The surface we are looking at belongs to ribosomal RNA-processing protein 8, a eukaryotic protein. It is assembled from strands, loops and a stretch near the end of the chain, and it mixes greasy side chains with polar and charged ones. Across it lies a helical minibinder of 94 residues. All the structures and binding outcomes that follow come from computation, and none has been measured.

Here is the target, which may be one domain of the full protein: MSPRPQNCIVADFGCGEAKIAQSVKQKVHSFDIFPANERVTVCNISKVPLKSESLDVAVYCLSLMGINWIDYLREAHRVLKPGGILKIAEVASRFKAVDAFIEVLFKLGFQIKNKDLSNKMFYLFEFGKKNPCKEVPSSLSSILKPCEYKRR

And here is the starting binder: NEQEKIEEKLFEEMMEIMDEKMEELEEILKGVSEKVKETLIDLGFVIIRKYLKKFMRELGKDLKVLRKIIKDMKKELEDYLKSVKEFVEKLRNQ

The two are predicted to dock like this:
């Protein structure tokens, strides 16, 4: 991952839908000239309590759960600033085809900047918000297999 | 009977390996966010449940198969721990 600027606003998406609003209320911080970090943690939902174009970085670490993950990324696109960064880490076995995943992200307005497939169990991706979010058929959500684990 | 006693001892060995590897996983995950930690622990339990199901299906049959199941579980857990350790190190270097 690139070094983050001192004024960088980052959200780490990774909770179930029921926890999203609570996590945001508890974890809102800002980056500014003095060393204070702003981090908004928001779970995977299709509507988050954040203003459009308010984030510099959105992170999905092992958190693209459920069949509606494309809707989650449409919301990430809305809340990211132009040129904002989307970071994704996911279990390798969930991907039917990495190139198909990258193509779906491209249609959602995200251009691939880096991919690290060297870990056999966990793939890492970095995308830039470059284009408007286009319509994507919901059937394309099947390019990621369902999660086999349960959160407890 | 003697086969049942051997099977019980093999099951105990399997459980000891599972406990040891999950303790190692907890150690690797020190300092990782609670959310990521829970997910990685749950994935470890997916592996464990897979091999427990295989073990239970093979009870009363060939003891050699049960020993292989334990060996395969240990290797898959070790490979998982290695992958998790590498992944966590990459997260820390962000």
């Amino acid at each position: 991952m690139s070094p983050r600027p001192q004024n960088c606003i980052v959200a780490d998406f990774g909770c179930g839908e029921a926890k999203i609003a609570q996590s945001v209320k508890q974890k809102v911080h800002s980056f500014d000239i003095f060393p204070a970090n702003e981090r908004v943690t928001v779970c995977n939902i299709s509507k988050v309590p954040l203003k459009s174009e308010s984030l510099d970085v959105a992170v999905y670490c092992l958190s693209l759960m459920g069949i509606n993950w494309i809707d989650y990324l449409r919301e990430a696109h809305r809340v990211l600033k132009p040129g904002g960064i989307l970071k994704i880490a996911e279990v390798a076995s969930r991907f039917k085809a990495v190139d198909a995943f990258i193509e779906v992200l491209f249609k959602l307005g995200f251009q691939i900047k880096n991919k690290d497939l060297s870990n056999k169990m966990f793939y890492l991706f970095e995308f830039g918000k470059k284009n408007p979010c286009k319509e994507v058929p919901s059937s394309l959500s099947s390019i990621l297999k369902p999660c086999e684990y349960k959160r407890r | 009977n003697e086969q049942e006693k051997i099977e019980e001892k093999l099951f105990e060995e399997m459980m000891e390996i599972m406990d040891e590897k999950m303790e190692e996983l907890e150690e690797i995950l020190k300092g990782v966010s609670e959310k990521v930690k829970e997910t990685l622990i749950d994935l470890g339990f997916v592996i464990i449940r897979k091999y427990l199901k295989k073990f239970m299906r093979e009870l009363g049959k060939d003891l050699k198969v049960l020993r292989k199941i334990i060996k395969d579980m240990k290797k898959e857990l070790e490979d998982y721990l290695k992958s998790v350790k590498e992944f966590v190190e990459k997260l820390r270097n962000q």

At the outset, the binder's second helix lays T39, L40, D42, L43 and V46 along the target's L62, F122 and Y149. On its third helix, Y80 and S83 meet target M121, F87 rests against target L62, A89, F122 and L124, and L91 touches target C61. Each step changes the best design so far and is compared with it.

## Step 1: L43→F and K90→T

We begin with a replacement on each of those helices. Binder L43 lies against target Y149. Binder K90 forms a salt bridge with target D116, hydrogen-bonds to S118 and touches L124.

The predicted affinity is essentially unchanged, so we keep the starting design. The binder shifts, and its F43 reaches target V91, C147 and E148 as well as Y149. Meanwhile its T90 keeps only L124, and its T39 leaves target L62 and Y149. Extra packing may be offsetting lost polar bonds, but we cannot separate the two replacements.

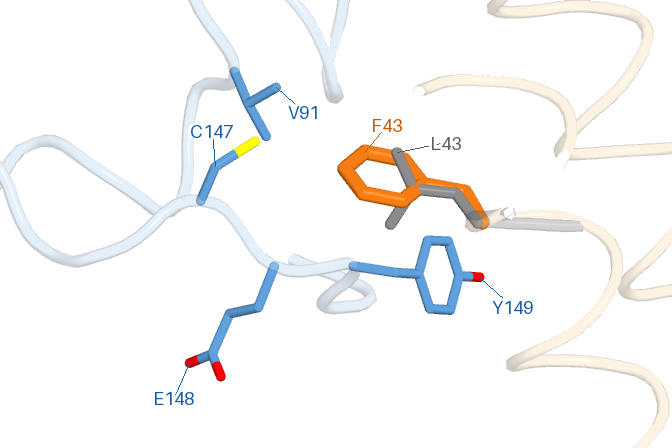
L43→F near target V91, C147, E148 and Y149, with the old binder laid onto the new pose, the old side chain in gray, the new one in orange and target residues in blue. Only one of the repeated predictions is pictured each time, with dashes for its possible hydrogen bonds; the text follows the consensus of the predictions, so the two can differ.

## Step 2: L43→E

Now we change that leucine alone, putting an acid where it meets the ring of target Y149.

The design ranks worse and is dropped. No reliable pose emerges, so there are no new contacts to inspect. Since phenylalanine is tolerated here in the previous pair, the likely problem is the cost of burying a charge at a hydrophobic contact.

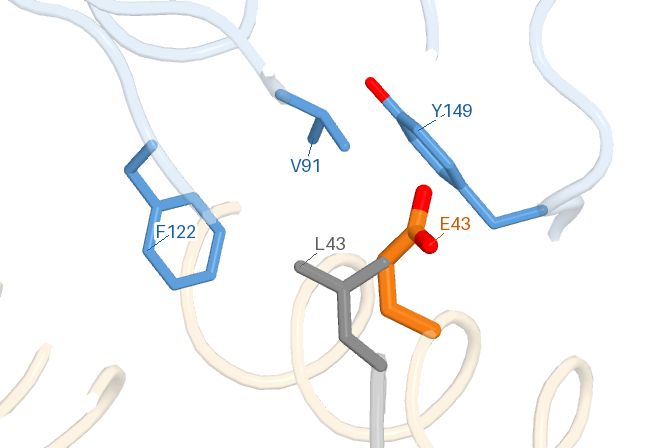
L43→E, shown with target V91, F122 and Y149.

## Step 3: K35→H, V46→M and E76→D

Binder K35 only grazes target G14 and C15. Binder V46 rests on target Y149, and binder E76, on the third helix, has no lasting contact.

Together these bring a predicted gain, and all three are carried forward. H35 sits against target C15 and hydrogen-bonds to the backbone of C15 and L62. M46 stays on target Y149, and D76 still finds no steady partner. Target K150 also gains a hydrogen bond and packing from binder T39, and a salt bridge from binder D42. The histidine is a tempting explanation, because a compact polar ring can satisfy exposed loop backbone, but this step does not isolate it.

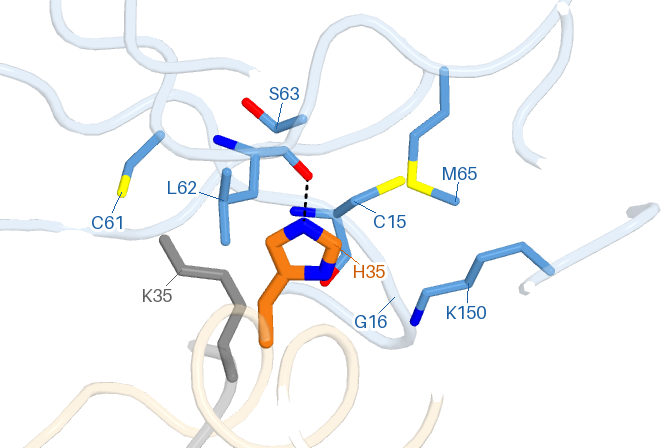
K35→H among target C15, G16, C61, L62, S63, M65 and K150.

## Step 4: D42→F

Binder D42, on the second helix, touches target Y149 and pairs with K150. We exchange its charge for an aromatic ring.

This is computed to be unfavorable, and the aspartate stays. F42 contacts target Y149, R151 and R152, but the salt bridge is gone. Binder T39 also loses target K150, and binder L43 loses target F122. A bulky, nonpolar ring probably suits this basic stretch poorly and unsettles its neighbors.

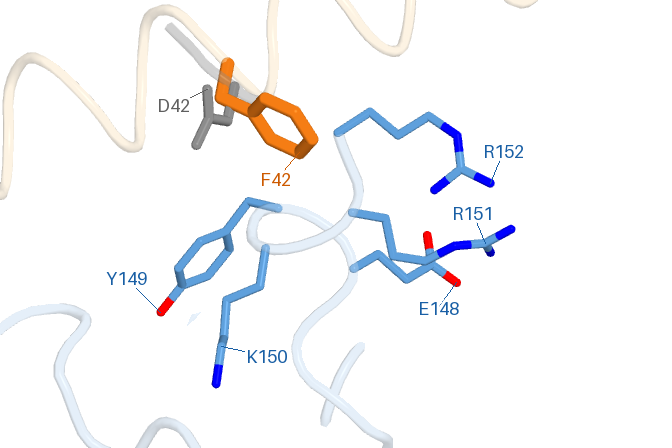
D42→F beside target E148, Y149, K150, R151 and R152.

## Step 5: E38→P

One turn back along the helix, binder E38 now forms its own salt bridge with target K150. We replace it with proline.

Predicted affinity decreases, so we keep the glutamate. P38 makes no steady contact, binder H35 loses its bond to the target's L62 backbone, and binder T39 lets go of target K150. Proline lacks both the charge and the backbone NH that a helix uses for hydrogen bonding, so the damage plausibly spreads to the neighboring turns.

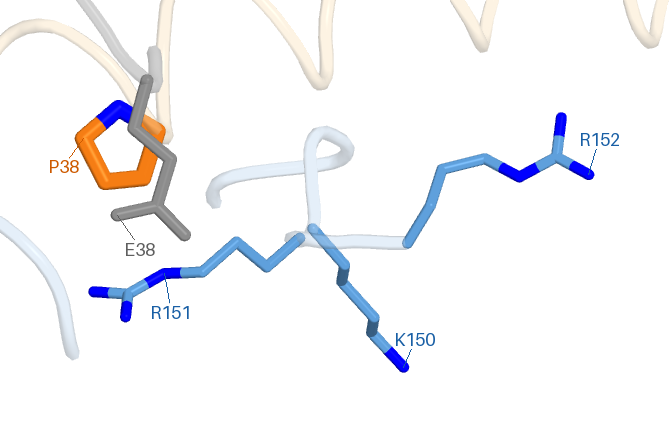
E38→P, with target K150, R151 and R152.

## Step 6: H35→V

Next comes binder H35, which lies on target C15 and bonds to the backbone of C15 and L62. Valine is smaller, branched and nonpolar.

The predicted loss is large, and the variant is discarded. It has no dependable pose. Valine's side chain cannot make hydrogen bonds, which suggests that the histidine's grip on the target backbone helps locate the binder. This supports a role for H35 in step 3, without telling us what its companions contribute.

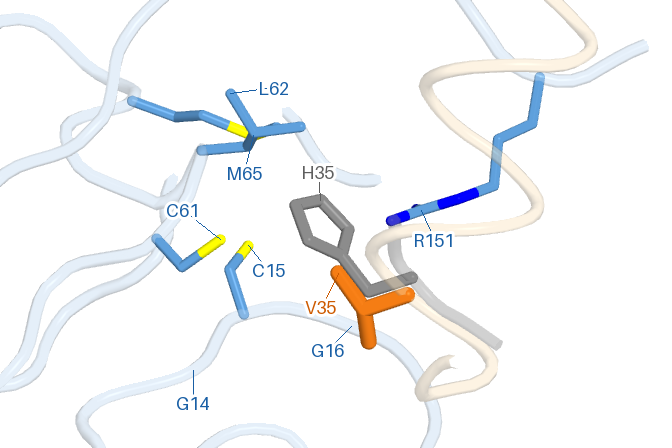
H35→V, shown with target G14, C15, G16, C61, L62, M65 and R151.

## Step 7: T39→H and K90→R

Binder T39 touches target L62, Y149 and K150, and hydrogen-bonds to that lysine. Binder K90 still engages target D116, S118 and L124.

The pair ranks worse, and neither replacement is kept. In a shifted pose, H39 contacts target L62 and M65 but leaves Y149 and K150. R90 retains target D116 and L124 while losing S118. Binder H35 trades the target's L62 backbone for that of G14 and C61, and binder D42 loses its salt bridge. A looser hold on target Y149 and K150 may explain the result, though either replacement could be responsible.

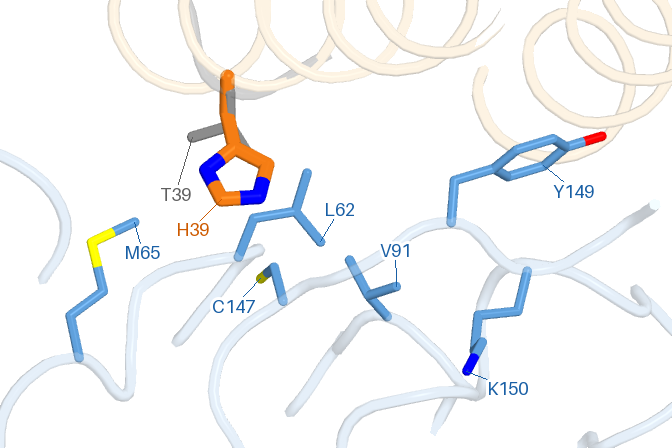
T39→H near target L62, M65, V91, C147, Y149 and K150.

## Step 8: V36→I

Binder V36, early in the second helix, rests on target C61. Isoleucine adds a single carbon.

The outcome is a predicted loss, so valine remains. I36 reaches target L62 as well as C61, and the binder shifts. Its I47 and D76 pick up target Y149, while its T39 loses both Y149 and K150. There seems to be little spare room here, so that extra bulk displaces useful contacts farther along.

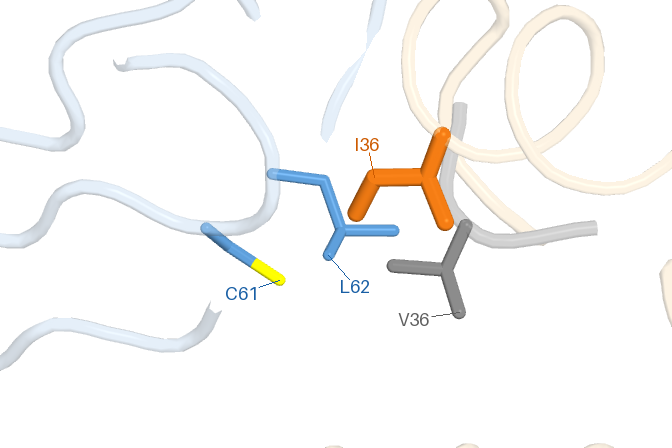
V36→I next to target C61 and L62.

## Step 9: D42→E

We return to binder D42, with its contact on target Y149 and its salt bridge to K150. This time we keep the charge and lengthen the side chain.

Predicted affinity holds about level, and we stay with aspartate. E42 keeps target Y149 but not the salt bridge. Binder T39 stops packing against target K150, while binder H35 gains a bond to the target's G14 backbone. That salt bridge therefore looks dispensable, and phenylalanine's trouble in step 4 more likely reflects its bulk or the removal of negative charge from a basic neighborhood.

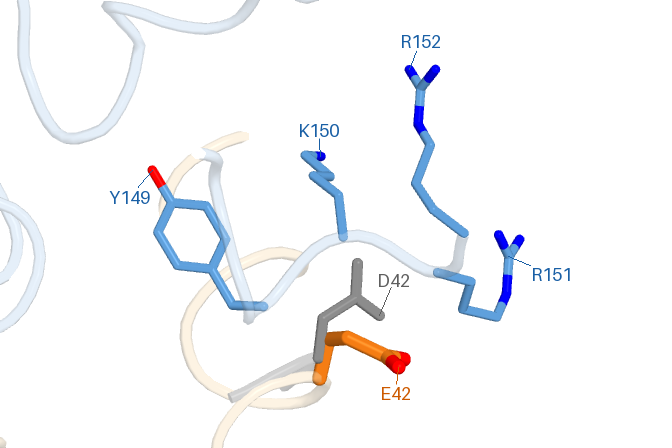
D42→E beside target Y149, K150, R151 and R152.

## Step 10: V84→W

Over on the third helix, binder V84 sits against target F122. We put tryptophan in its place.

This design ranks far worse and is set aside. It gives no trustworthy pose, so the reason is an inference: a space that fits valine probably cannot hold a large double ring without pushing the two proteins apart.

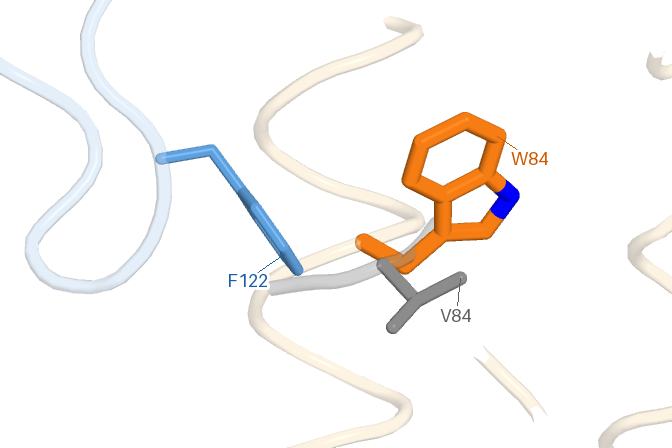
V84→W near target F122, with the variant laid onto the earlier design's pose.

## Step 11: S83→N

Its neighbor, binder S83, touches target M121 and has a backbone hydrogen bond with N119, both in a target loop.

Asparagine is computed to be favorable and joins the best design so far. N83 preserves those contacts and also packs against target N119. Binder E86 gains a hydrogen bond to that same residue, although binder T39 loses its bond to target K150. A somewhat longer polar side chain appears to fit this loop more closely.

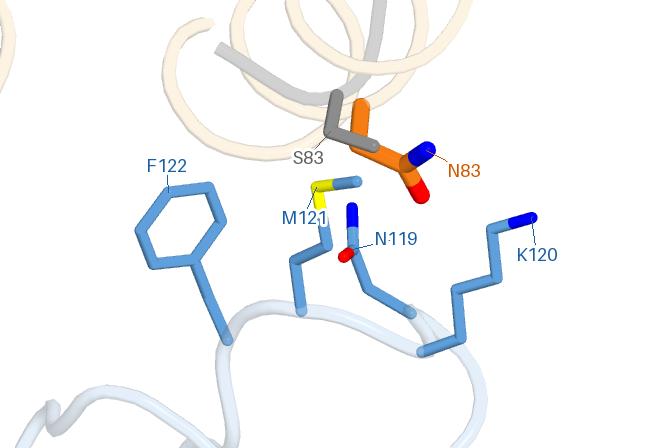
S83→N against target N119, K120, M121 and F122.

## Step 12: S33→R

Binder S33 is in the loop leading into the second helix, where it only brushes target I33 and F34. Arginine brings length and positive charge.

Predicted affinity decreases, and serine is retained. R33 does contact target D12 and form a salt bridge with it. But the pose moves, binder L43 leaves target F122, and binder Q94 leaves target M1. The new charge pair may come at the expense of a better overall fit.

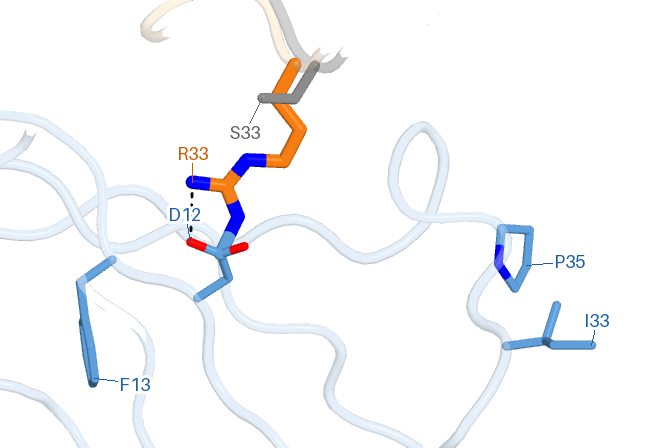
S33→R, with target D12, F13, I33 and P35.

## Step 13: L40→Y

Binder L40, on the second helix, spans target L62 and F122. Tyrosine is larger and carries a hydroxyl group.

We see a predicted loss, so leucine stays. The binder adopts a different pose, in which Y40 has no stable target contact. Most likely, the rigid ring and its polar tip do not fit the hydrophobic space that leucine occupies.

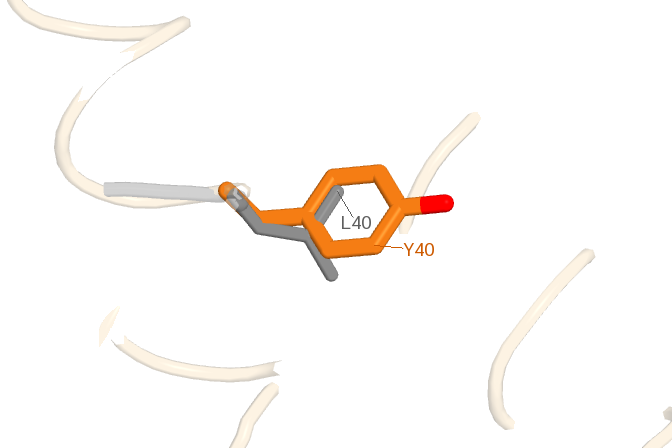
L40→Y, with the old binder laid onto the new pose and no target residue near enough to be drawn.

## Step 14: M15→E and V36→T

Binder M15, on the first helix, has no persistent contact with the target. Binder V36 still rests on target C61.

The pair ranks better, and both replacements are carried forward. E15 makes no steady contact either, and T36 keeps target C61. The pose shifts and binder Q94 loses target M1. These contacts do not explain the gain, and we cannot assign it to either change. Threonine is about the size of valine, which is at least consistent with limited room at position 36.

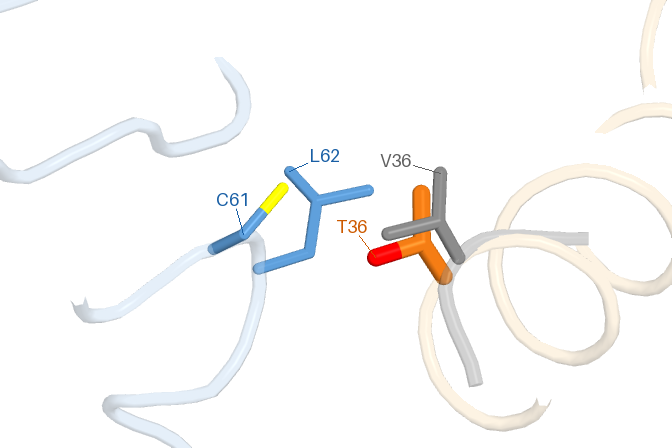
V36→T next to target C61 and L62.

## Step 15: T39→Q

Binder T39 now touches target L62 and Y149 but no longer reaches K150. Glutamine is longer and ends in an amide.

Predicted affinity increases, and we keep the replacement. Q39 lies against target L62, M65 and Y149, and hydrogen-bonds to Y149 and K150. Binder H35 also settles against target G14 and S63. Glutamine's flexibility probably lets it serve both sides of this site, whereas histidine, in the paired change of step 7, reaches only the L62 and M65 side.

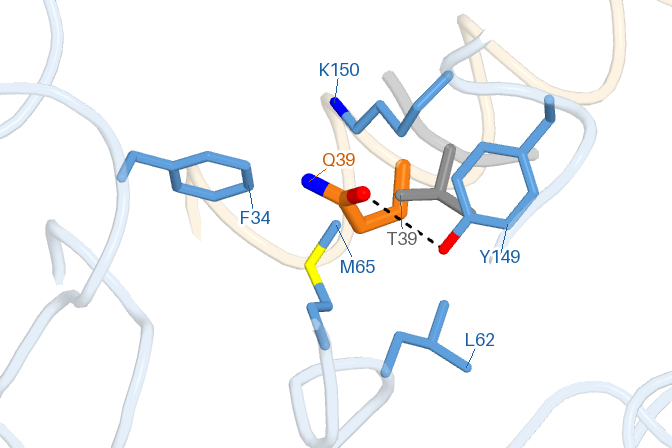
T39→Q among target F34, L62, M65, Y149 and K150.

## What this target wants

The best design overall carries M15→E, K35→H, V36→T, T39→Q, V46→M, E76→D and S83→N. It ranks far better than the start, and its interface is predicted with confidence.

Its sequence is: NEQEKIEEKLFEEMEEIMDEKMEELEEILKGVSEHTKEQLIDLGFMIIRKYLKKFMRELGKDLKVLRKIIKDMKKDLEDYLKNVKEFVEKLRNQ

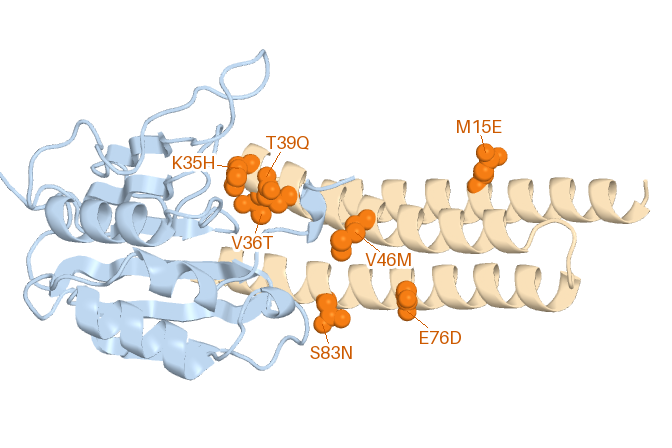
The whole final complex, with the target in pale blue, the binder in pale orange and the side chains that differ from the start as orange spheres.

The predictions favor a closely fitted hydrophobic center. Binder L40, L43, V84 and F87 gather around target F122, with L40 and F87 also covering L62, and L43 and M46 covering Y149. Leucine suits position 40, valine suits 84, and 43 appears to need a nonpolar side chain. Binder Y80, F87 and L91 remain in the interface throughout the retained designs, but are never varied.

Around that center, the predictions favor polar side chains with the right reach: histidine at 35 for the target's loop backbone, glutamine at 39 for target Y149 and K150, and asparagine at 83 for target N119. They also favor an acid at 42 and a valine-sized residue at 36. Binder K90 keeps its bonds to target D116 and S118, though it is never tested alone.

What they argue against is extra bulk at 36, large rings at 40, 42 or 84, an acid at 43, valine at 35, proline at 38 and arginine at 33. On this surface, a new contact is worth having when the rest of the binder can stay well seated.